# Side-chain replacements in a nanobody against a bacterial four helix bundle protein

The target is a bacterial four helix bundle protein.

Target sequence: MDEQQFQQRTKALALRVIRMADALPPRLAARVIGRQIVRSATSVAANYRAACRARARPRAMAHKLDIVLEEADETLFWLDMIVDAGLLPKERLTDLRREANEIVAMTVSSLHTLRTRLKG

Starting nanobody, numbered sequentially along the chain: QVQLQESGGGLVQPGGSLRLSCAASGDIRNIDQVGWYRQSPGKQRELVATITSGGYTYHVYSVKGRFTISRENAKNAWYLQMNSLKPEDTGVYYCHAQDFKFGPSWGQGTQVTVSS

Here is the predicted structure of the unmutated complex.
């Protein structure tokens, strides 16, 4: 995996989530869910950066990637919640959700590779 | 809402180059991301490259190093520079703009054919 490219993608995801949150309607549910998804999406980017900084320490790197995975999956959950709660139409979130899901998939793949190396 | 118009497609030999253009009109202030997608005969439309409003780019593995997405802010235009073209790059190329406030927009598509 190209760590520089993935770091850029996770940061770009976070910025896109921030822009999406600014488009949410002025409702209490939207404000609450907006705070949650912004927190989780920015955490993805921050923890992936931390994982890259831990690359010489594979167990520490794996720990950070576990956090990336958890936060990326939570970001997906909040995107689904936004659609299910009727806060934005599904078609406005399709590309953002696809990117979040790809980040989950690549994080899973990275963890698998790293843990395989740790075993032997 | 945003209207998109692609141009620059055509017939080219393997190894050749093309530059696709996507011109936007309408209210572009809320565009989050622009992407190029392509559709080969009998296949689903697939992502090729994206550029965010912040300038972050992504290219799928099959085109990385050969294709470059870019933006010209002064002209409200986006480009896909396609070098080292292969027959598998053949398809209809679509410009796509993501907008969280007003929804996505698609262009009409431009044909790219890579054949000897």
């Amino acid at each position: 995996m190209d760590e520089q490219q993935f770091q850029q993608r996770t940061k770009a995801l976070a910025l896109r989530v921030i822009r999406m949150a600014d488009a949410l309607p002025p409702r209490l549910a939207a404000r609450v869910i907006g705070r949650q998804i912004v927190r989780s999406a920015t955490s993805v980017a921050a923890n992936y950066r931390a994982a890259c900084r831990a690359r010489a320490r594979p167990r520490a790197m794996a720990h950070k990637l576990d956090i990336v995975l958890e936060e990326a999956d939570e970001t997906l959950f909040w995107l689904d919640m936004i659609v299910d709660a009727g806060l934005l139409p599904k078609e406005r979130l399709t590309d953002l959700r696809r990117e979040a899901n790809e980040i989950v998939a690549m994080t899973v793949s990275s963890l698998h590779t790293l843990r395989t190396r740790l075993k032997g | 809402q945003v209207q998109l118009q692609e141009s620059g497609g055509g017939l080219v030999q393997p190894g050749g180059s093309l530059r696709l253009s996507c011109a936007a009109s309408g209210d572009i202030r809320n565009i989050d991301q622009v992407g190029w997608y392509r559709q080969s005969p009998g296949k689903q439309r697939e992502l090729v490259a994206t550029i965010t409003s912040g300038g972050y780019t992504y290219h799928v593995y099959s085109v990385k190093g050969r294709f470059t997405i870019s933006r010209e802010n002064a002209k409200n235009a986006w480009y896909l520079q396609m070098n080292s073209l292969k027959p598998e790059d053949t398809g209809v190329y679509y410009c796509h703009a993501q907008d969280f406030k007003f929804g996505p927009s698609w262009g009409q598509g431009t044909q790219v054919t890579v054949s000897s």

All structures and outcomes are computed rather than measured, with each effect drawn from a comparison of predicted interfaces.

## Threonine in place of Gly103

Were the binder to take on threonine in place of Gly103, the predicted result would be weaker binding than that of the starting design, which serves as the reference. Gly103, in CDR3, only grazes target Arg92, yet the variant cannot be placed reliably on the target. The loop may need glycine's small size or backbone freedom. Glycine stays.

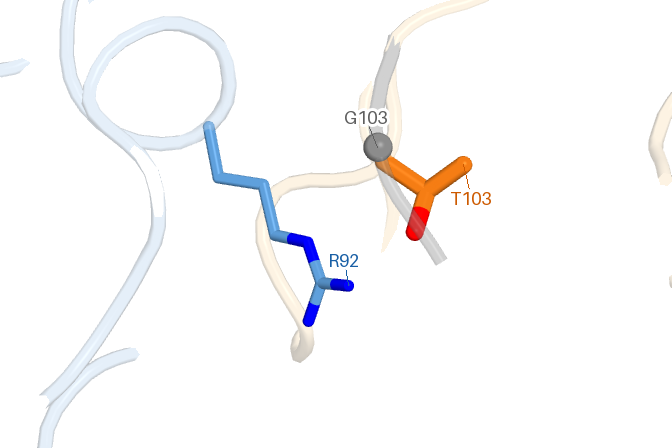
Threonine (orange) in place of Gly103 (gray), overlaid on the reference pose, with target Arg92 (blue). In every panel, a dashed line is a polar contact in that particular model; the text goes by what most predictions agree on, which may be fewer bonds.

## Arginine in place of Gln33 and aspartate in place of Gly103

For arginine in place of Gln33 with aspartate in place of Gly103, the prediction is poorer binding. In the reference, Gln33 of CDR1 hydrogen-bonds to target Arg16, where a second arginine could be repelled. The variant has no dependable pose, and the two effects cannot be separated. Neither replacement is kept.

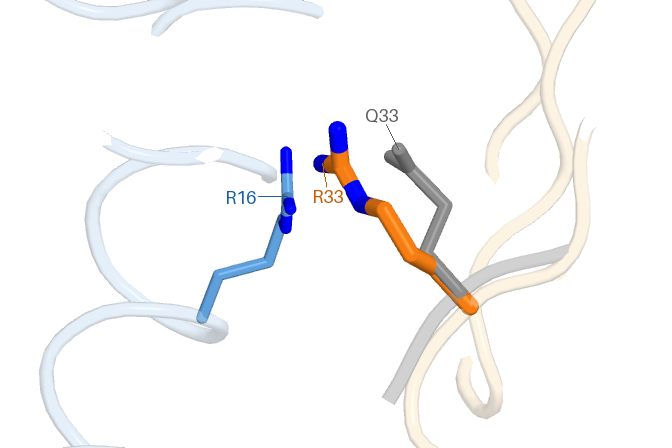
Arginine in place of Gln33, overlaid on the reference pose, with target Arg16.

## Phenylalanine in place of Tyr58 and leucine in place of Lys101

When phenylalanine in place of Tyr58 and leucine in place of Lys101 enter the reference, predicted binding declines. Tyr58 of CDR2 rests against target Arg9, and Lys101 of CDR3 hydrogen-bonds through its backbone to target Arg92. Both contacts could in principle survive, so they do not explain why the variant's placement becomes uncertain. The pair is dropped.

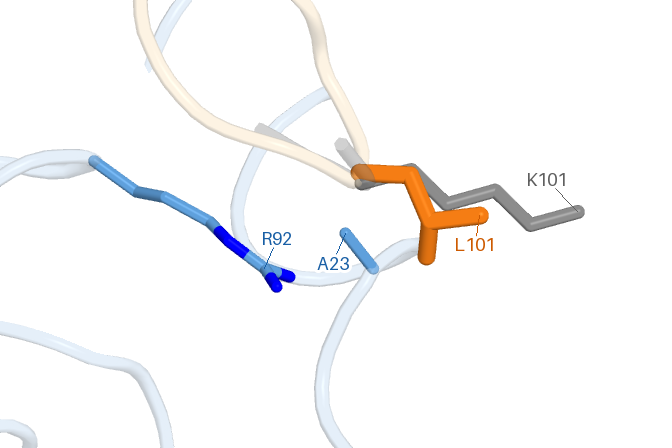
Leucine in place of Lys101, overlaid on the reference pose, with target Ala23 and Arg92.

## Glutamate in place of Gln33 and isoleucine in place of Phe100

With glutamate in place of Gln33 and isoleucine in place of Phe100, modelled binding moves downward. Phe100 of CDR3 lies against target Arg19, Met20, Leu93 and Leu96, a largely nonpolar patch that a smaller, branched side chain may cover poorly. However, Gln33's bond to target Arg16 is also at stake, and no reliable pose emerges. The reference stands.

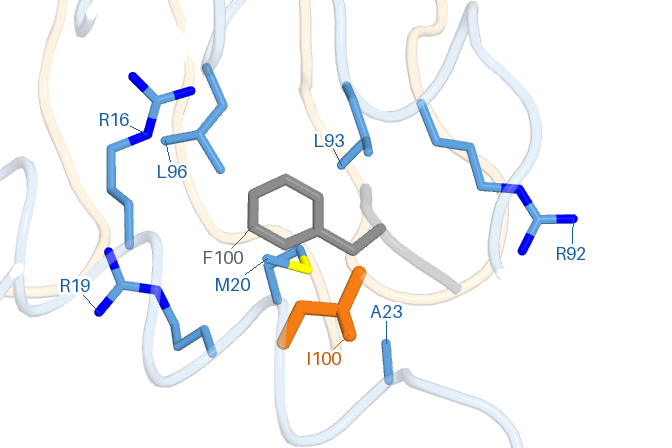
Isoleucine in place of Phe100, overlaid on the reference pose, with target residues including Arg19, Met20, Leu93 and Leu96.

## Isoleucine in place of Gly103

Expected binding with isoleucine in place of Gly103 is worse than that of the reference. Glycine's marginal contact with target Arg92 gives way to a poorly defined complex. Like threonine, isoleucine branches next to the backbone and may restrict the shape of CDR3. It is not retained.

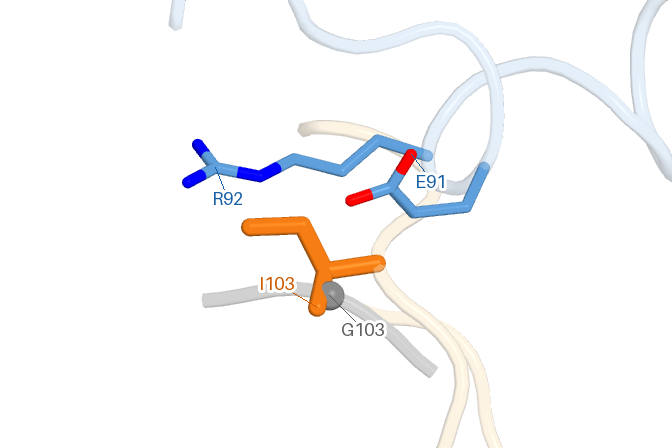
Isoleucine in place of Gly103, overlaid on the reference pose, with target Glu91 and Arg92.

## Tyrosine in place of His96

Were the binder to carry tyrosine in place of His96, binding would be expected to weaken. His96, at the base of CDR3, makes only glancing contact with target Asp95, and the variant finds no convincing pose. The larger ring might crowd the loop, although the contacts do not establish this. Histidine stays.

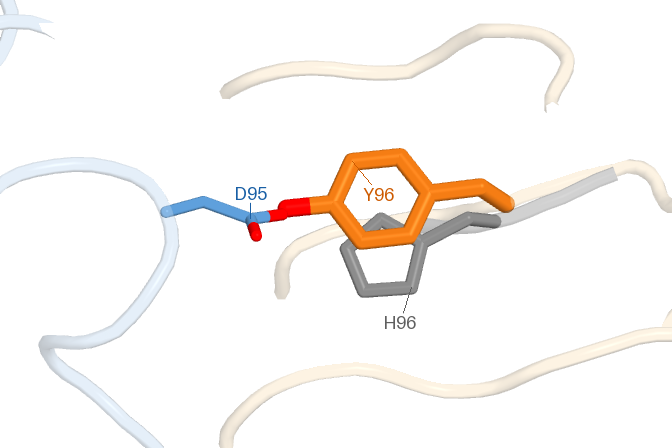
Tyrosine in place of His96, overlaid on the reference pose, with target Asp95.

## Glycine in place of Asp99

The computed outcome for glycine in place of Asp99 is poorer binding. Asp99 of CDR3 scarcely reaches target Arg92, so direct contact does little to explain the variant's uncertain placement. Glycine may loosen the backbone that presents the neighbouring Phe100. The reference keeps aspartate.

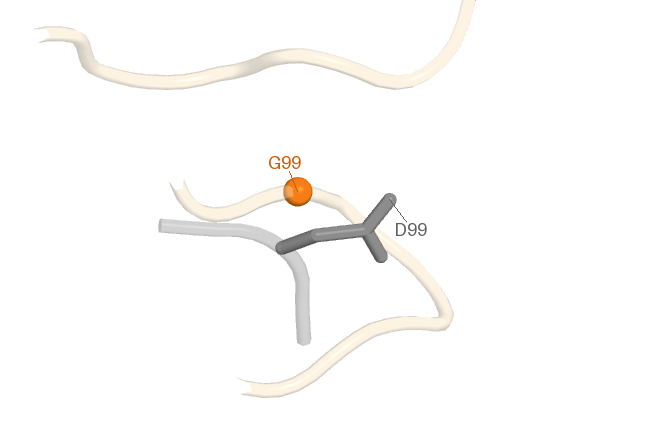
Glycine in place of Asp99, overlaid on the reference pose, with no target residue near enough to be drawn.

## Tryptophan in place of Gly103

When tryptophan is introduced in place of Gly103, predicted binding declines. A large ring could in principle stack on target Arg92, which glycine only brushes, but no trustworthy pose results. This again suggests limited room or a strained loop, and the variant is set aside.

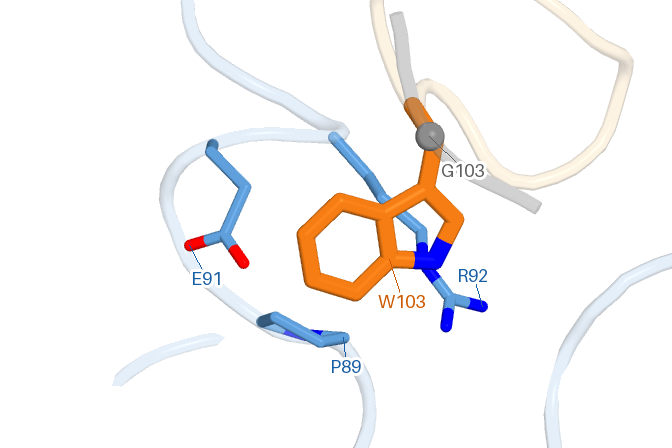
Tryptophan in place of Gly103, overlaid on the reference pose, with target Pro89, Glu91 and Arg92.

## Glutamate in place of Gly103

Modelled binding with glutamate in place of Gly103 moves downward from the reference. Although its charge complements nearby target Arg92, the complex is too uncertain to show a salt bridge. Polar, aliphatic, aromatic and acidic side chains all fare worse here, which points to a need for glycine itself. Gly103 remains.

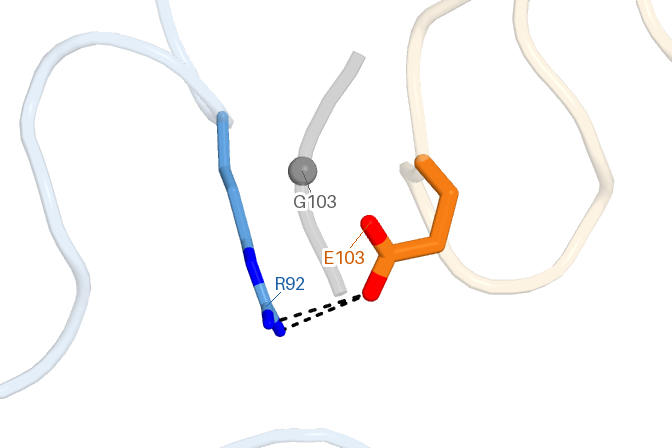
Glutamate in place of Gly103, with target Arg92.

## Arginine in place of Gln98 and tyrosine in place of Pro104

With arginine in place of Gln98 and tyrosine in place of Pro104, computed binding is worse than that of the reference. In the reference CDR3, Gln98 hydrogen-bonds to the backbone of target Arg92, and Pro104 leans on target Glu91. The variant lacks a credible pose. Added bulk or the loss of proline's rigidity could be responsible, but neither replacement is isolated, and both are discarded.

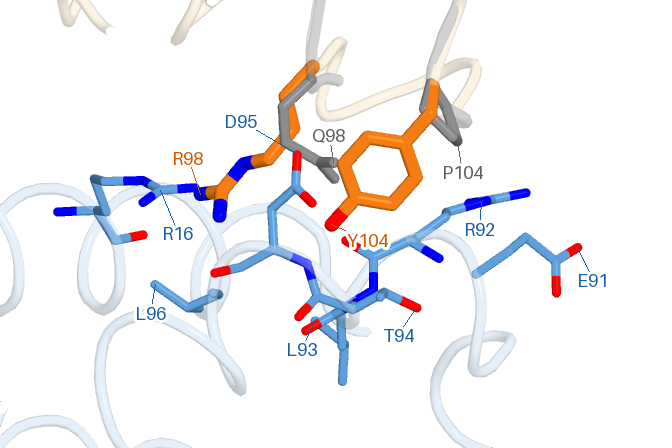
Arginine in place of Gln98 and tyrosine in place of Pro104, overlaid on the reference pose, with target Arg16 and Glu91 through Leu96.

## Alanine in place of Phe100

Were the binder to take on alanine in place of Phe100, the predicted result would be a drop in binding. A methyl group cannot span the surface that the ring covers on target Arg19, Met20, Leu93 and Leu96, and the variant is not placed with any certainty. Phe100 appears to be a hydrophobic anchor and is retained.

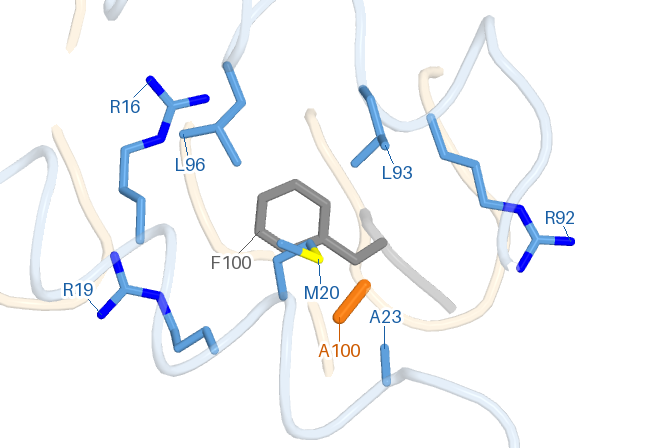
Alanine in place of Phe100, overlaid on the reference pose, with target residues including Arg19, Met20, Leu93 and Leu96.

## Tyrosine in place of Ser53 and phenylalanine in place of Tyr56

For tyrosine in place of Ser53 with phenylalanine in place of Tyr56, the prediction is improved binding. Both lie in CDR2. Tyr53 preserves serine's hydrogen bond to target Arg19 and adds packing against target Leu15 and Arg19. Tyr56 contacts target Gln8, Lys11, Ala12 and Leu15 and hydrogen-bonds to that lysine, whereas Phe56 rests on target Arg9.

Elsewhere, binder Asn30 meets target Ala23, while the binder loses the salt bridge from Asp32 to target Arg19 and the hydrogen bonds from Gln33 to target Arg16 and from Gln98 to the backbone of target Arg92. The new packing may outweigh these losses, although neither replacement can be credited alone. This variant becomes the reference.

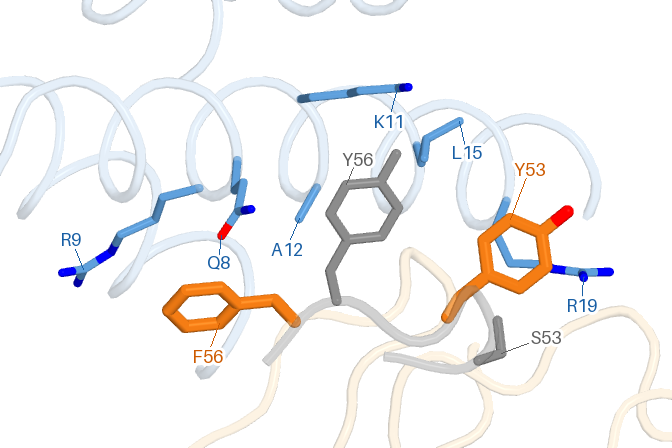
Tyrosine in place of Ser53 and phenylalanine in place of Tyr56, with target Gln8, Arg9, Lys11, Ala12, Leu15 and Arg19.

## Tyrosine in place of Gly54

When tyrosine is introduced in place of Gly54, predicted binding improves greatly. Glycine at this CDR2 position hardly reaches target Leu15, whereas the ring lies against both Leu15 and Arg19 of the target. An aromatic face suits leucine and the long arginine side chain, and probably fills space that glycine leaves empty.

Binder Phe56 also shifts from target Arg9 to Lys11 and Leu15, binder Gln98 gains a hydrogen bond to the backbone of target Glu91, and binder Asn30 leaves target Ala23. The variant is carried forward as the reference.

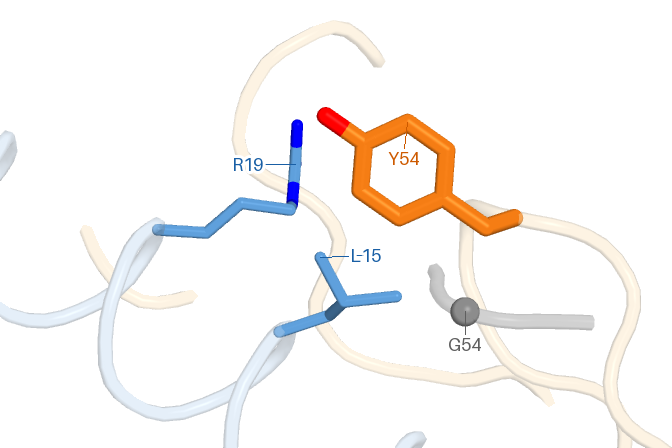
Tyrosine in place of Gly54, with target Leu15 and Arg19.

## Methionine in place of Phe100

With methionine in place of Phe100, modelled binding moves sharply downward. The reference ring still covers target Arg19, Met20, Leu93 and Leu96, and the residue's backbone bonds to target Arg92, whereas the variant has no well-defined pose. Hydrophobicity alone seems insufficient, and the patch may require a broad, rigid ring. Phenylalanine stays.

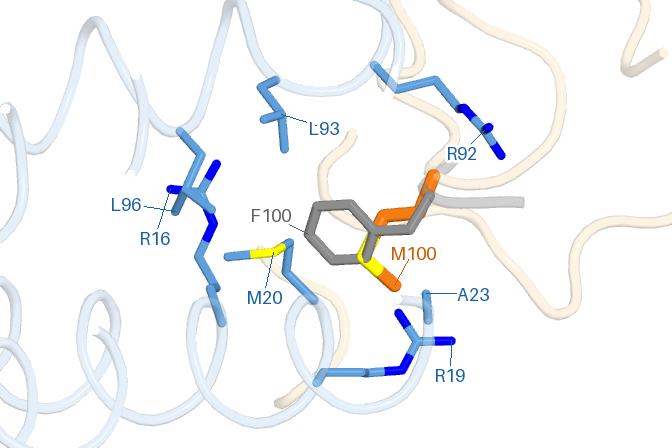
Methionine in place of Phe100, with target residues including Arg19, Met20, Leu93 and Leu96.

## Isoleucine in place of Gln33

Expected binding with isoleucine in place of Gln33 is better than that of the reference. Gln33, which at this stage hydrogen-bonds to target Asp95, gives way to a side chain that presses against target Arg16. Nonpolar contact with the arginine's aliphatic stem may be worth more than the polar bond. The gain comes even though binder Asp32 now sits near the like charge of target Asp95. Ile33 joins the reference.

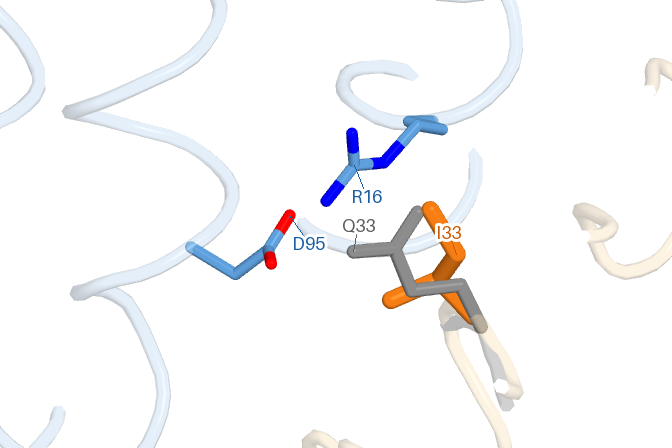
Isoleucine in place of Gln33, with target Arg16 and Asp95.

## Serine in place of Tyr53 and alanine in place of Gln98

Were the binder to take on serine in place of Tyr53 and alanine in place of Gln98, the predicted result would be a large loss of binding. Ser53 offers target Arg19 a hydrogen bond instead of ring packing, while Ala98, like the glutamine before it, contacts target Asp95.

The backbone of binder Ile31 loses its hydrogen bond to target Arg19, and binder Phe100 loses contact with target Ala23. Binder Asp32 is no longer close to target Asp95, but this does not compensate. Weaker support around target Arg19 is a plausible cause, though the replacements are not separated. Neither is adopted.

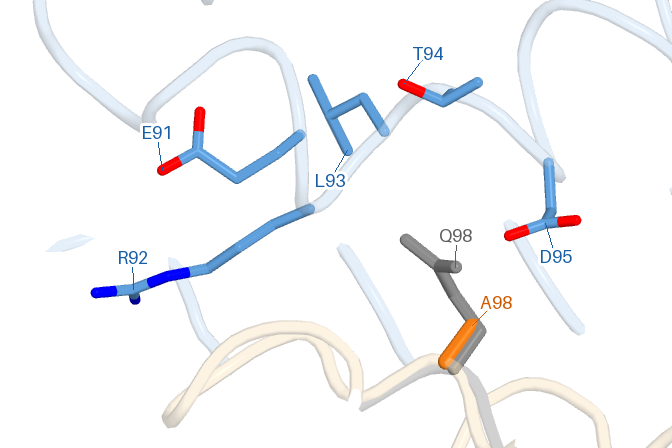
Alanine in place of Gln98, with target Glu91 through Asp95.

## Serine in place of Asp32 and alanine in place of Gly103

The computed outcome for serine in place of Asp32 with alanine in place of Gly103 is much poorer binding. Serine removes the CDR1 charge near target Asp95, but with it the salt bridge to target Arg16. Alanine adds a side chain near target Arg92, at a position already seen to be sensitive. Either could explain the absence of a reliable pose, and the reference is unchanged.

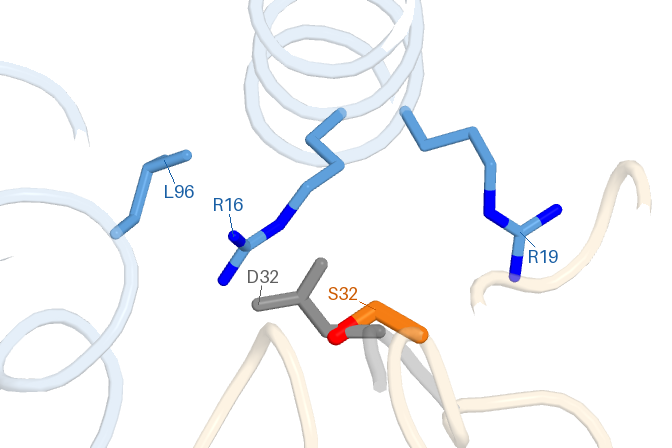
Serine in place of Asp32, overlaid on the reference pose, with target Arg16, Arg19 and Leu96.

## Glutamate in place of Ile33

When glutamate is introduced in place of Ile33, predicted binding declines. Glu33 trades packing against target Arg16 for a salt bridge with it, but also lies near the negative charge of target Asp95, which binder Asp32 no longer approaches. Binder Gln98 gains contact with target Arg92 and a hydrogen bond to target Asp95. Repulsion and the cost of stripping water from a carboxylate may outweigh these gains. Isoleucine is kept.

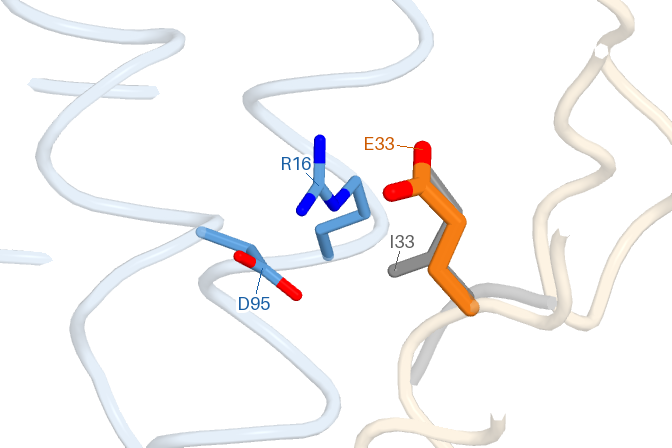
Glutamate in place of Ile33, with target Arg16 and Asp95.

## The resulting design

The best design carries isoleucine in place of Gln33, tyrosine in place of both Ser53 and Gly54, and phenylalanine in place of Tyr56. It is predicted to bind far better than the starting nanobody, and its interface is modelled with confidence.

Final sequence: QVQLQESGGGLVQPGGSLRLSCAASGDIRNIDIVGWYRQSPGKQRELVATITYYGFTYHVYSVKGRFTISRENAKNAWYLQMNSLKPEDTGVYYCHAQDFKFGPSWGQGTQVTVSS

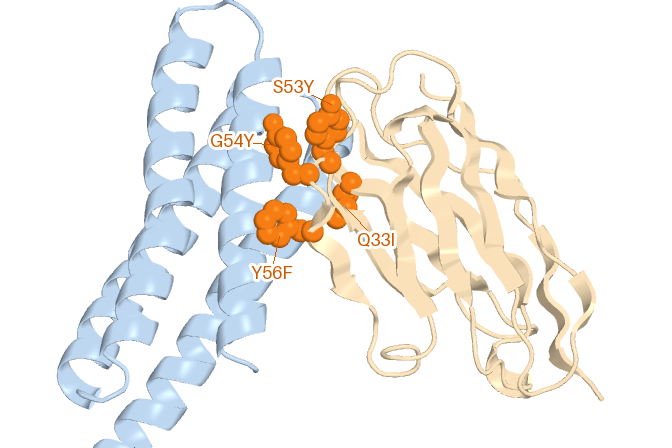
The whole final complex, with the target in pale blue, the binder in pale orange and the side chains that differ from the start as orange spheres.

## What the predictions favor against this target

The predictions favor aromatic side chains in CDR2, laid along the target helix from Gln8 to Arg19. The clearest case is binder Tyr54 against target Leu15 and Arg19. Binder Tyr53, on target Arg19, and binder Phe56, on target Gln8, Lys11, Ala12 and Leu15, are supported as a pair. At target Arg16, the preferred arrangement is a salt bridge from binder Asp32 with nonpolar packing from binder Ile33, alongside a contact from the unvaried Thr52.

In CDR3, the predictions favor phenylalanine at position 100, bridging target Arg19, Met20 and Ala23 on one helix and Leu93 and Leu96 on another. The backbones of binder Phe100 and Lys101 hydrogen-bond to target Arg92. Binder His96, Asp99 and Gly103 are best left alone despite their scant contact, possibly because they shape this loop. The changes to avoid are a side chain at position 103, a small or flexible substitute for the ring at position 100, and an acidic residue at position 33, where pairing with target Arg16 also brings the charge close to target Asp95.